# Designing a minibinder for the GTE10 bromodomain

The target is the bromodomain of transcription factor GTE10 from Arabidopsis thaliana.

Target sequence: YTVASVMKECETLLNRLWSHKSGWPFRTPVDPVMLNIPDYFNVIKHPMDLGTIRSRLCKGEYSSPLDFAADVRLTFSNSIAYNPPGNQFHTMAQGISKYFESGWKSI

Starting binder sequence: MTKAEKKALAFLKRLLKIAEETMALPFDDEVDTALKPVLIQVDRVLKRYPGVPELDTVAGKTQSKVETHLARMNQ

Structure prediction before any mutation:
Amino acid sequence: YTVASVMKECETLLNRLWSHKSGWPFRTPVDPVMLNIPDYFNVIKHPMDLGTIRSRLCKGEYSSPLDFAADVRLTFSNSIAYNPPGNQFHTMAQGISKYFESGWKSI
Amino acid sequence: MTKAEKKALAFLKRLLKIAEETMALPFDDEVDTALKPVLIQVDRVLKRYPGVPELDTVAGKTQSKVETHLARMNQ
Repeated sequence: YTVASVMKECETLLNRLWSHKSGWPFRTPVDPVMLNIPDYFNVIKHPMDLGTIRSRLCKGEYSSPLDFAADVRLTFSNSIAYNPPGNQFHTMAQGISKYFESGWKSI
Repeated sequence: MTKAEKKALAFLKRLLKIAEETMALPFDDEVDTALKPVLIQVDRVLKRYPGVPELDTVAGKTQSKVETHLARMNQ
């Protein structure tokens, strides 16, 4: 058991999130101008996405696996908060979050 | 095209690829759930940058493929 080995497991789980069929909306930062959702930053104070997480992980910027998990959870909770229940992005976020938590138990 | 419109074009091309990859997966209800949000994002981009032929072309291709696929799944 080492921090390096746990971070490698985090990378593997991140790759599974990336390729998950509900993962594509979360791969890049939300662009509120391009997506014509100008209220996004009024609701979401701490944007996060899987691409940013991958970059941080590759650069060794996470000092703890818990910081990695916090960013993954933030990614999905932002979508759940911004999109009302019944919205497809809300549903996708719930599903992939559940998938993440199942995989995270093994880390 | 402006820099913003070029960024939007790249995004629409990624959505098309995502839609094509998703439609190649074995059928289940979650595939249908993952495809409809593609159309939502396409509509959002087109509302933001109306009247840009390059965007209309990729968006139209994406919409046609996804809508045809979803119609087949409902038969």

All structures and outcomes here come from computation, and none has been measured in an experiment.

## Step 1

Q: With the starting binder as the template, what does Q41H in helix 2 do?

A: It is predicted to diminish binding sharply. Binder Gln41 rests against target Trp24, Leu35 and Phe89, whereas the histidine variant cannot be placed reliably. The rigid, polar imidazole may fit this hydrophobic patch poorly.

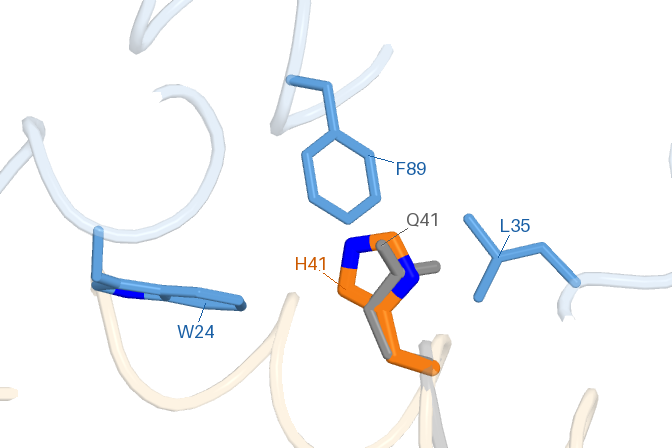
Q41H overlaid on the template's pose, with the old side chain gray, the new one orange, and target Trp24, Leu35 and Phe89 blue. Dashes in these pictures mark polar contacts in a single prediction; the text counts only contacts that most of the models share.

## Step 2

Q: How does Q41M fare at the same site?

A: It is expected to reduce affinity. The flexible, nonpolar methionine still meets target Trp24 and Phe89 but no longer touches Leu35. Whether that lost contact causes the decline is unclear.

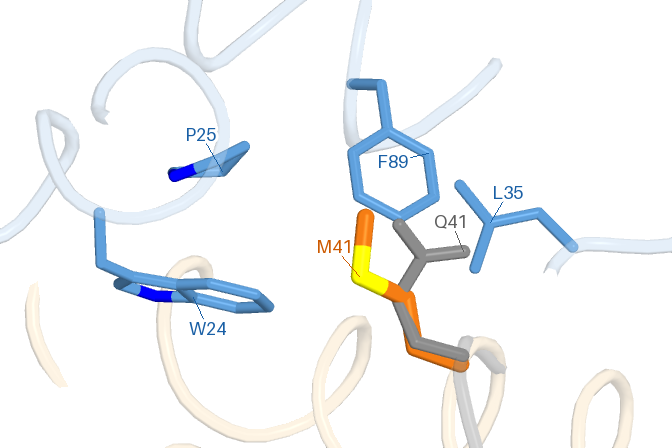
Q41M beside target Trp24, Pro25, Leu35 and Phe89.

## Step 3

Q: What follows from L25V+R44A?

A: The pair is predicted to destabilize the complex greatly, leaving its arrangement uncertain. Binder Leu25, in a loop, has no lasting target contact, while Arg44 in helix 2 leans on target Leu35. Alanine probably cannot reach that far, though either replacement could be responsible.

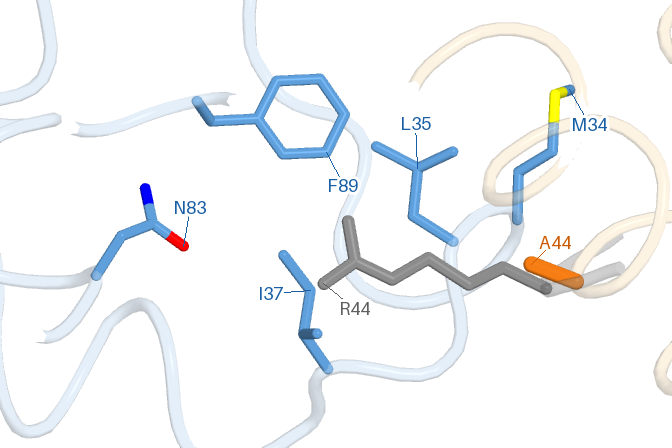
R44A with target Met34, Leu35, Ile37, Asn83 and Phe89.

## Step 4

Q: What about E30Q+Q41Y, both in helix 2?

A: Predicted binding is about the same, and the template stays. Neutral Gln30 still touches target Lys21 but loses the glutamate's salt bridge, while binder Tyr41 keeps the contacts with target Trp24, Leu35 and Phe89. A large ring can apparently fit here, although the two effects might offset each other.

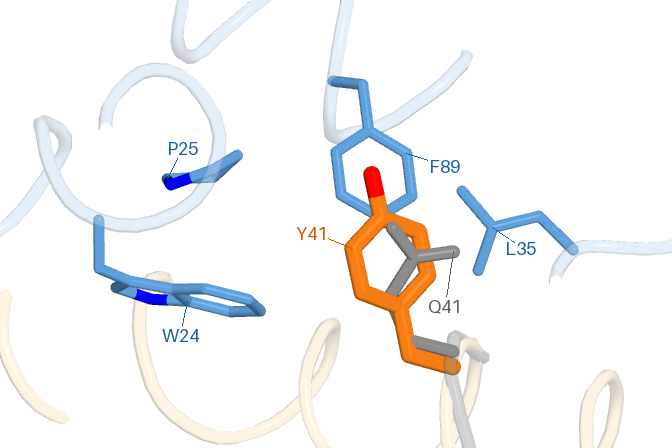
Q41Y near target Trp24, Pro25, Leu35 and Phe89.

## Step 5

Q: How does the binder respond to E30P+V38R?

A: These replacements are expected to reduce affinity severely, and no dependable binding mode emerges. In the template, Glu30 pairs with target Lys21 and Val38 touches target Trp24. Proline removes the negative charge, and arginine brings bulk and charge to a small nonpolar contact, so both may contribute.

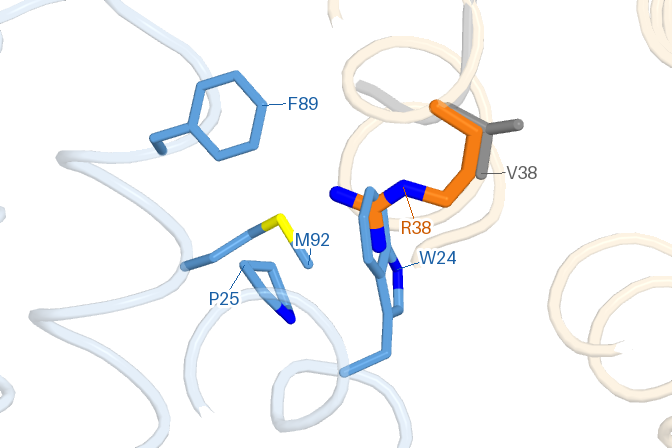
V38R overlaid on the template's pose, with target Trp24, Pro25, Phe89 and Met92.

## Step 6

Q: What does Y49D do in the loop after helix 2?

A: It is predicted to diminish binding greatly. Binder Tyr49 lies against target Met34, and the variant finds no convincing position. Aromatic rings pair well with methionine, so a short, charged aspartate is probably a poor substitute.

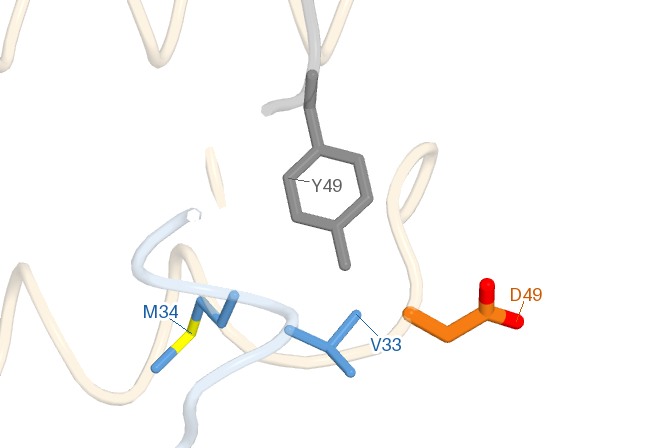
Y49D overlaid on the template's pose, beside target Val33 and Met34.

## Step 7

Q: What is the effect of F11G+R48W?

A: Together they are predicted to destabilize the complex severely, with no reliable placement. Binder Phe11 in helix 1 covers target Met34 and Leu35. Binder Arg48 in helix 2 touches target Val33 and Met34 and hydrogen-bonds to the Val33 backbone. Losing either the phenyl ring or the arginine's hydrogen bond could account for the result.

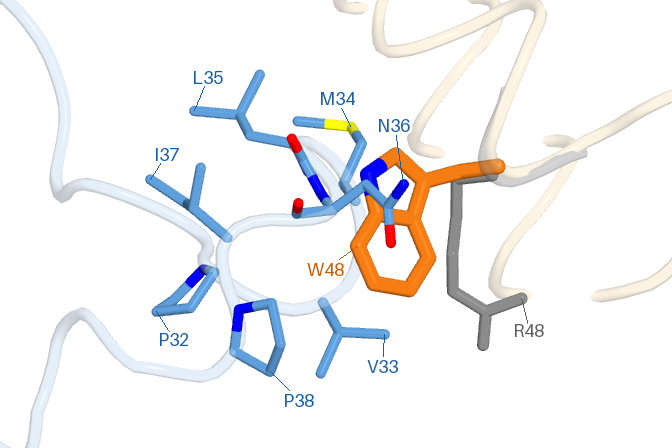
R48W overlaid on the template's pose, near target Val33, Met34, Leu35 and Asn36.

## Step 8

Q: How does A8L+E30R compare with the template?

A: It is expected to reduce affinity markedly, and the bound geometry becomes uncertain. Binder Ala8 in helix 1 sits against target Met34, where leucine may be too large. Binder Arg30 may also repel target Lys21, which the glutamate attracts. The two effects cannot be separated.

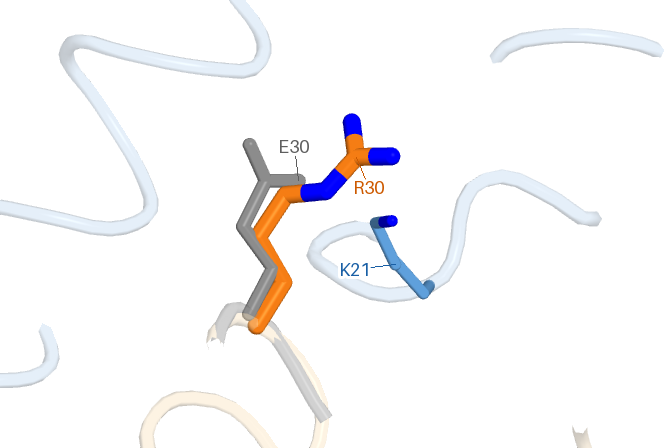
E30R overlaid on the template's pose, next to target Lys21.

## Step 9

Q: What happens with I18K in helix 1?

A: It is predicted to diminish binding steeply, so the starting binder remains the template. Binder Ile18 offers a nonpolar surface to target Trp24, while the lysine variant has no trustworthy placement. The cost of partly burying a charge is a plausible cause.

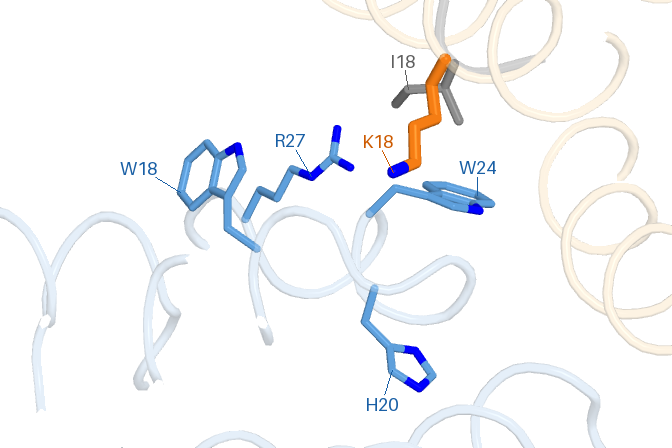
I18K overlaid on the template's pose, with target Trp18, His20, Trp24 and Arg27.

## Step 10

Q: What does H69F in helix 3 do?

A: It is predicted to boost binding greatly, and this variant becomes the template. Neither histidine nor phenylalanine makes a steady target contact here, yet binder Leu25 and Val31 now touch target Lys21. The effect seems indirect, perhaps arising from better hydrophobic packing within the binder.

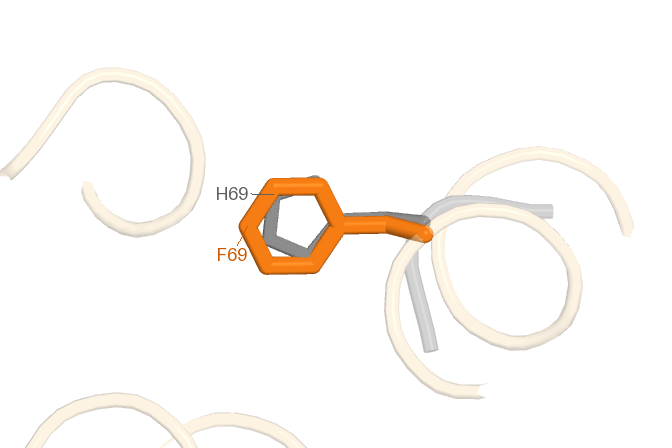
H69F, with no target residue close enough to be drawn.

## Step 11

Q: With Phe69 in the binder, how does P37T in helix 2 fare?

A: It is expected to enhance affinity and joins the template. Threonine keeps proline's contacts with target Trp24, Gln88, Phe89 and Met92. Binder Thr33 now reaches target Gln88 and Met92, while binder Val31 leaves target Lys21. Removing proline restores a backbone NH group, which may let the helix settle more comfortably.

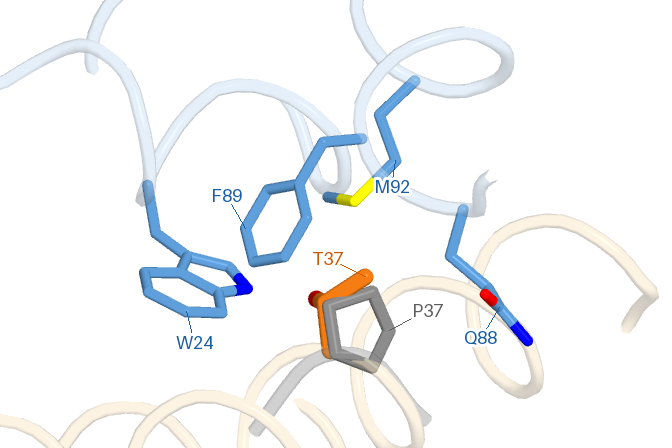
P37T among target Trp24, Gln88, Phe89 and Met92.

## Step 12

Q: What does Q41H do on this template?

A: It is again predicted to destabilize the complex strongly. Histidine retains glutamine's contacts with target Trp24, Leu35 and Phe89, and binder Thr37 loses touch with target Gln88. So small a change in contacts does not explain so large a decline.

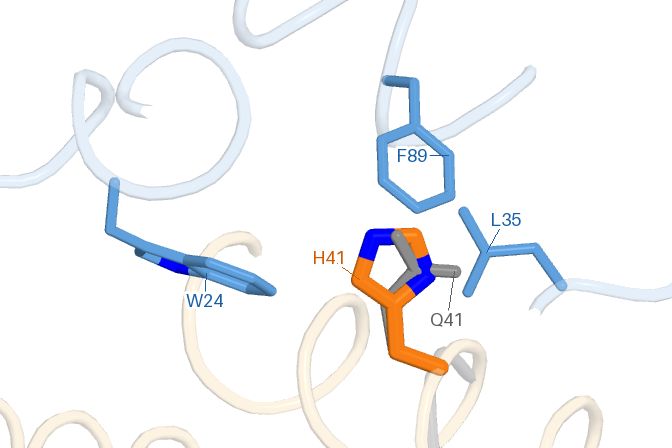
Q41H beside target Trp24, Leu35 and Phe89.

## Step 13

Q: What comes of T33L+S64N?

A: Expected affinity hardly changes, and the template is kept. In helix 2, Leu33 adds target Thr91 to threonine's contacts with Gln88 and Met92, and binder Val31 regains target Lys21. Position 64 in helix 3 has no steady target contact either way. Extra contacts evidently do not guarantee a gain.

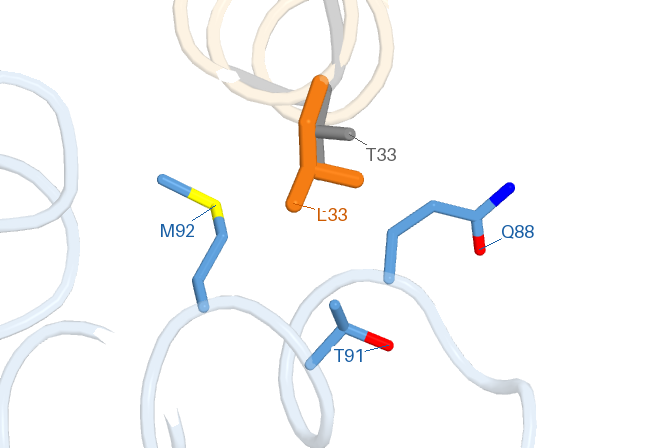
T33L facing target Gln88, Thr91 and Met92.

## Step 14

Q: How does T37G+Q41L turn out?

A: The pair is predicted to stabilize the complex and is carried into the template. Binder Gly37 only grazes target Trp24, Gln88 and Phe89, while Leu41 meets both aromatic rings but loses target Leu35. Binder Thr33 gains target Thr91, binder Lys36 gains target Gln88, and binder Ala34 loses its backbone hydrogen bond to target Trp24. Leucine may suit the rings while glycine lets the helix shift, but neither can be credited alone.

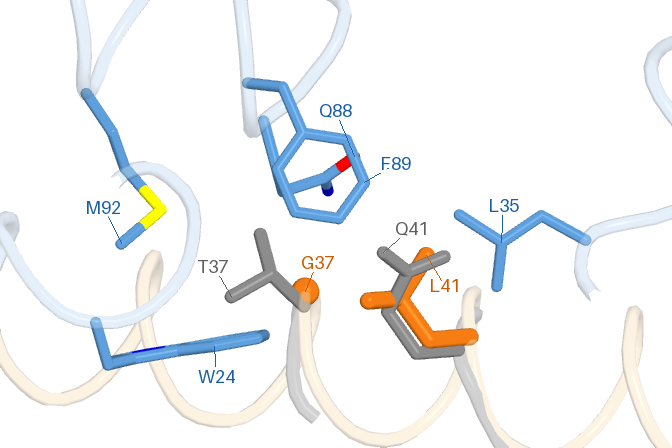
T37G+Q41L with target Trp24, Leu35, Gln88, Phe89 and Met92.

## Step 15

Q: What is the result of G37A?

A: Predicted binding stays about level, so the template keeps glycine. Alanine rests on target Trp24 and Phe89, which glycine only brushes. There appears to be room for a methyl group, but no need for one.

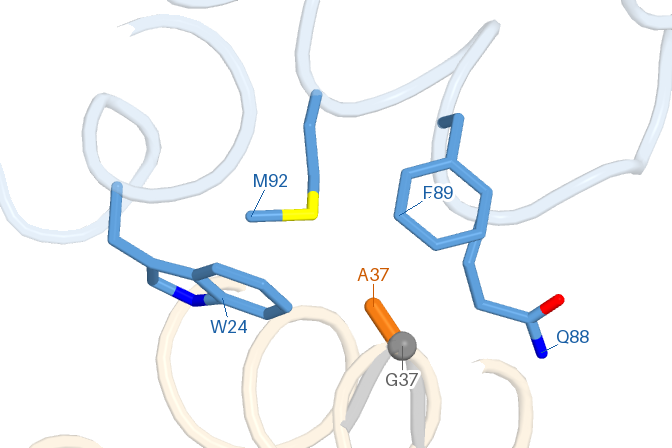
G37A near target Trp24, Gln88, Phe89 and Met92.

## Step 16

Q: And G37P, which restores the starting residue?

A: It is expected to reduce affinity sharply. Proline contacts target Trp24, Gln88, Phe89 and Met92, and binder Ala34 recovers its hydrogen bond to Trp24. However, binder Thr33 loses target Gln88 and Thr91, and binder Lys36 also loses Gln88. In keeping with step 11, proline may hold this stretch of helix in a less suitable shape.

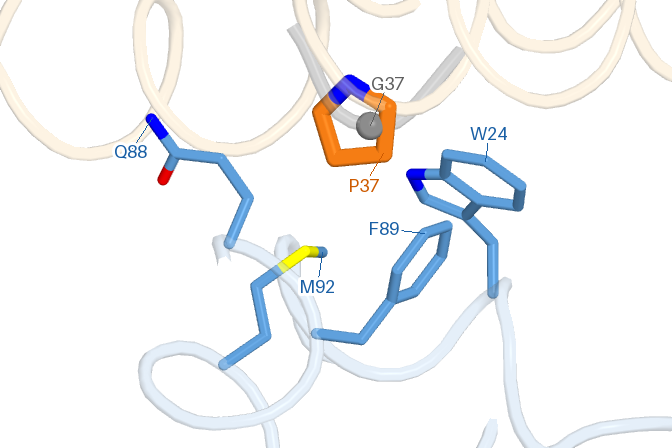
G37P among target Trp24, Gln88, Phe89 and Met92.

## Step 17

Q: What does I40E in helix 2 do?

A: The predicted stability of the complex is essentially unchanged, and the template stays. Binder Ile40 touches target Gln88 and Phe89. Glutamate keeps Phe89 and trades Gln88 for a hydrogen bond to target Asn87, which may compensate for the lost packing.

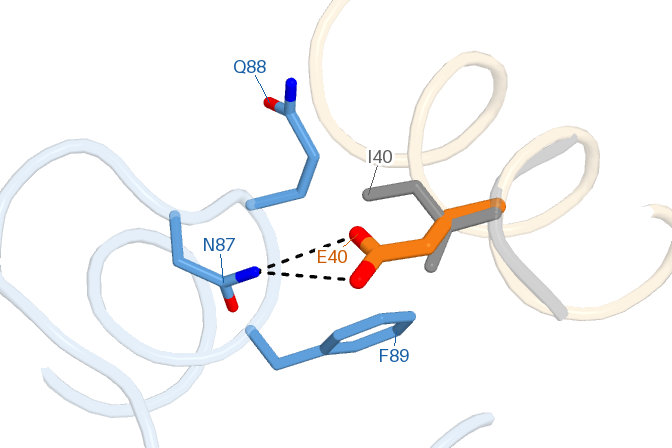
I40E beside target Asn87, Gln88 and Phe89.

## The resulting design and what the target wants

The best design comes from step 14 and carries P37G+Q41L+H69F relative to the start. Together these replacements are predicted to boost binding greatly, and the interface is modelled with confidence.

Final binder sequence: MTKAEKKALAFLKRLLKIAEETMALPFDDEVDTALKGVLILVDRVLKRYPGVPELDTVAGKTQSKVETFLARMNQ

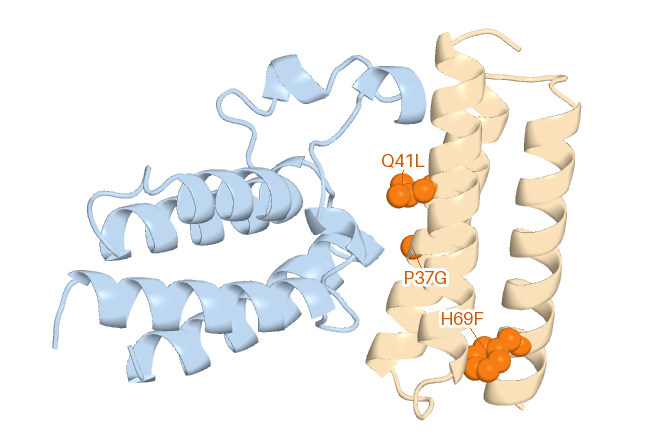
The final complex, with the target pale blue, the binder pale orange and the side chains that differ from the start as orange spheres.

The predictions favor nonpolar cover for target Trp24 and Phe89, supplied by binder Leu15, Ile18, Val38, Ile40 and Leu41, although position 40 also accepts glutamate. Around target Met34 and Leu35, they favor keeping the binder's aromatic Phe11 and Tyr49 and its long Arg44 and Arg48, of which only Tyr49 is tested alone. Complementary charges complete the interface, with binder Asp28 and Glu30 at target Lys21, and binder Lys7 at target Asp31.

The predictions also favor a small residue such as glycine or alanine at binder position 37, and phenylalanine at 69, away from the interface. They argue against proline at 37, histidine or, less strongly, methionine at 41, lysine at 18 and aspartate at 49. Arginine at 38 and proline or arginine at 30 look risky too, though that evidence comes only from paired replacements.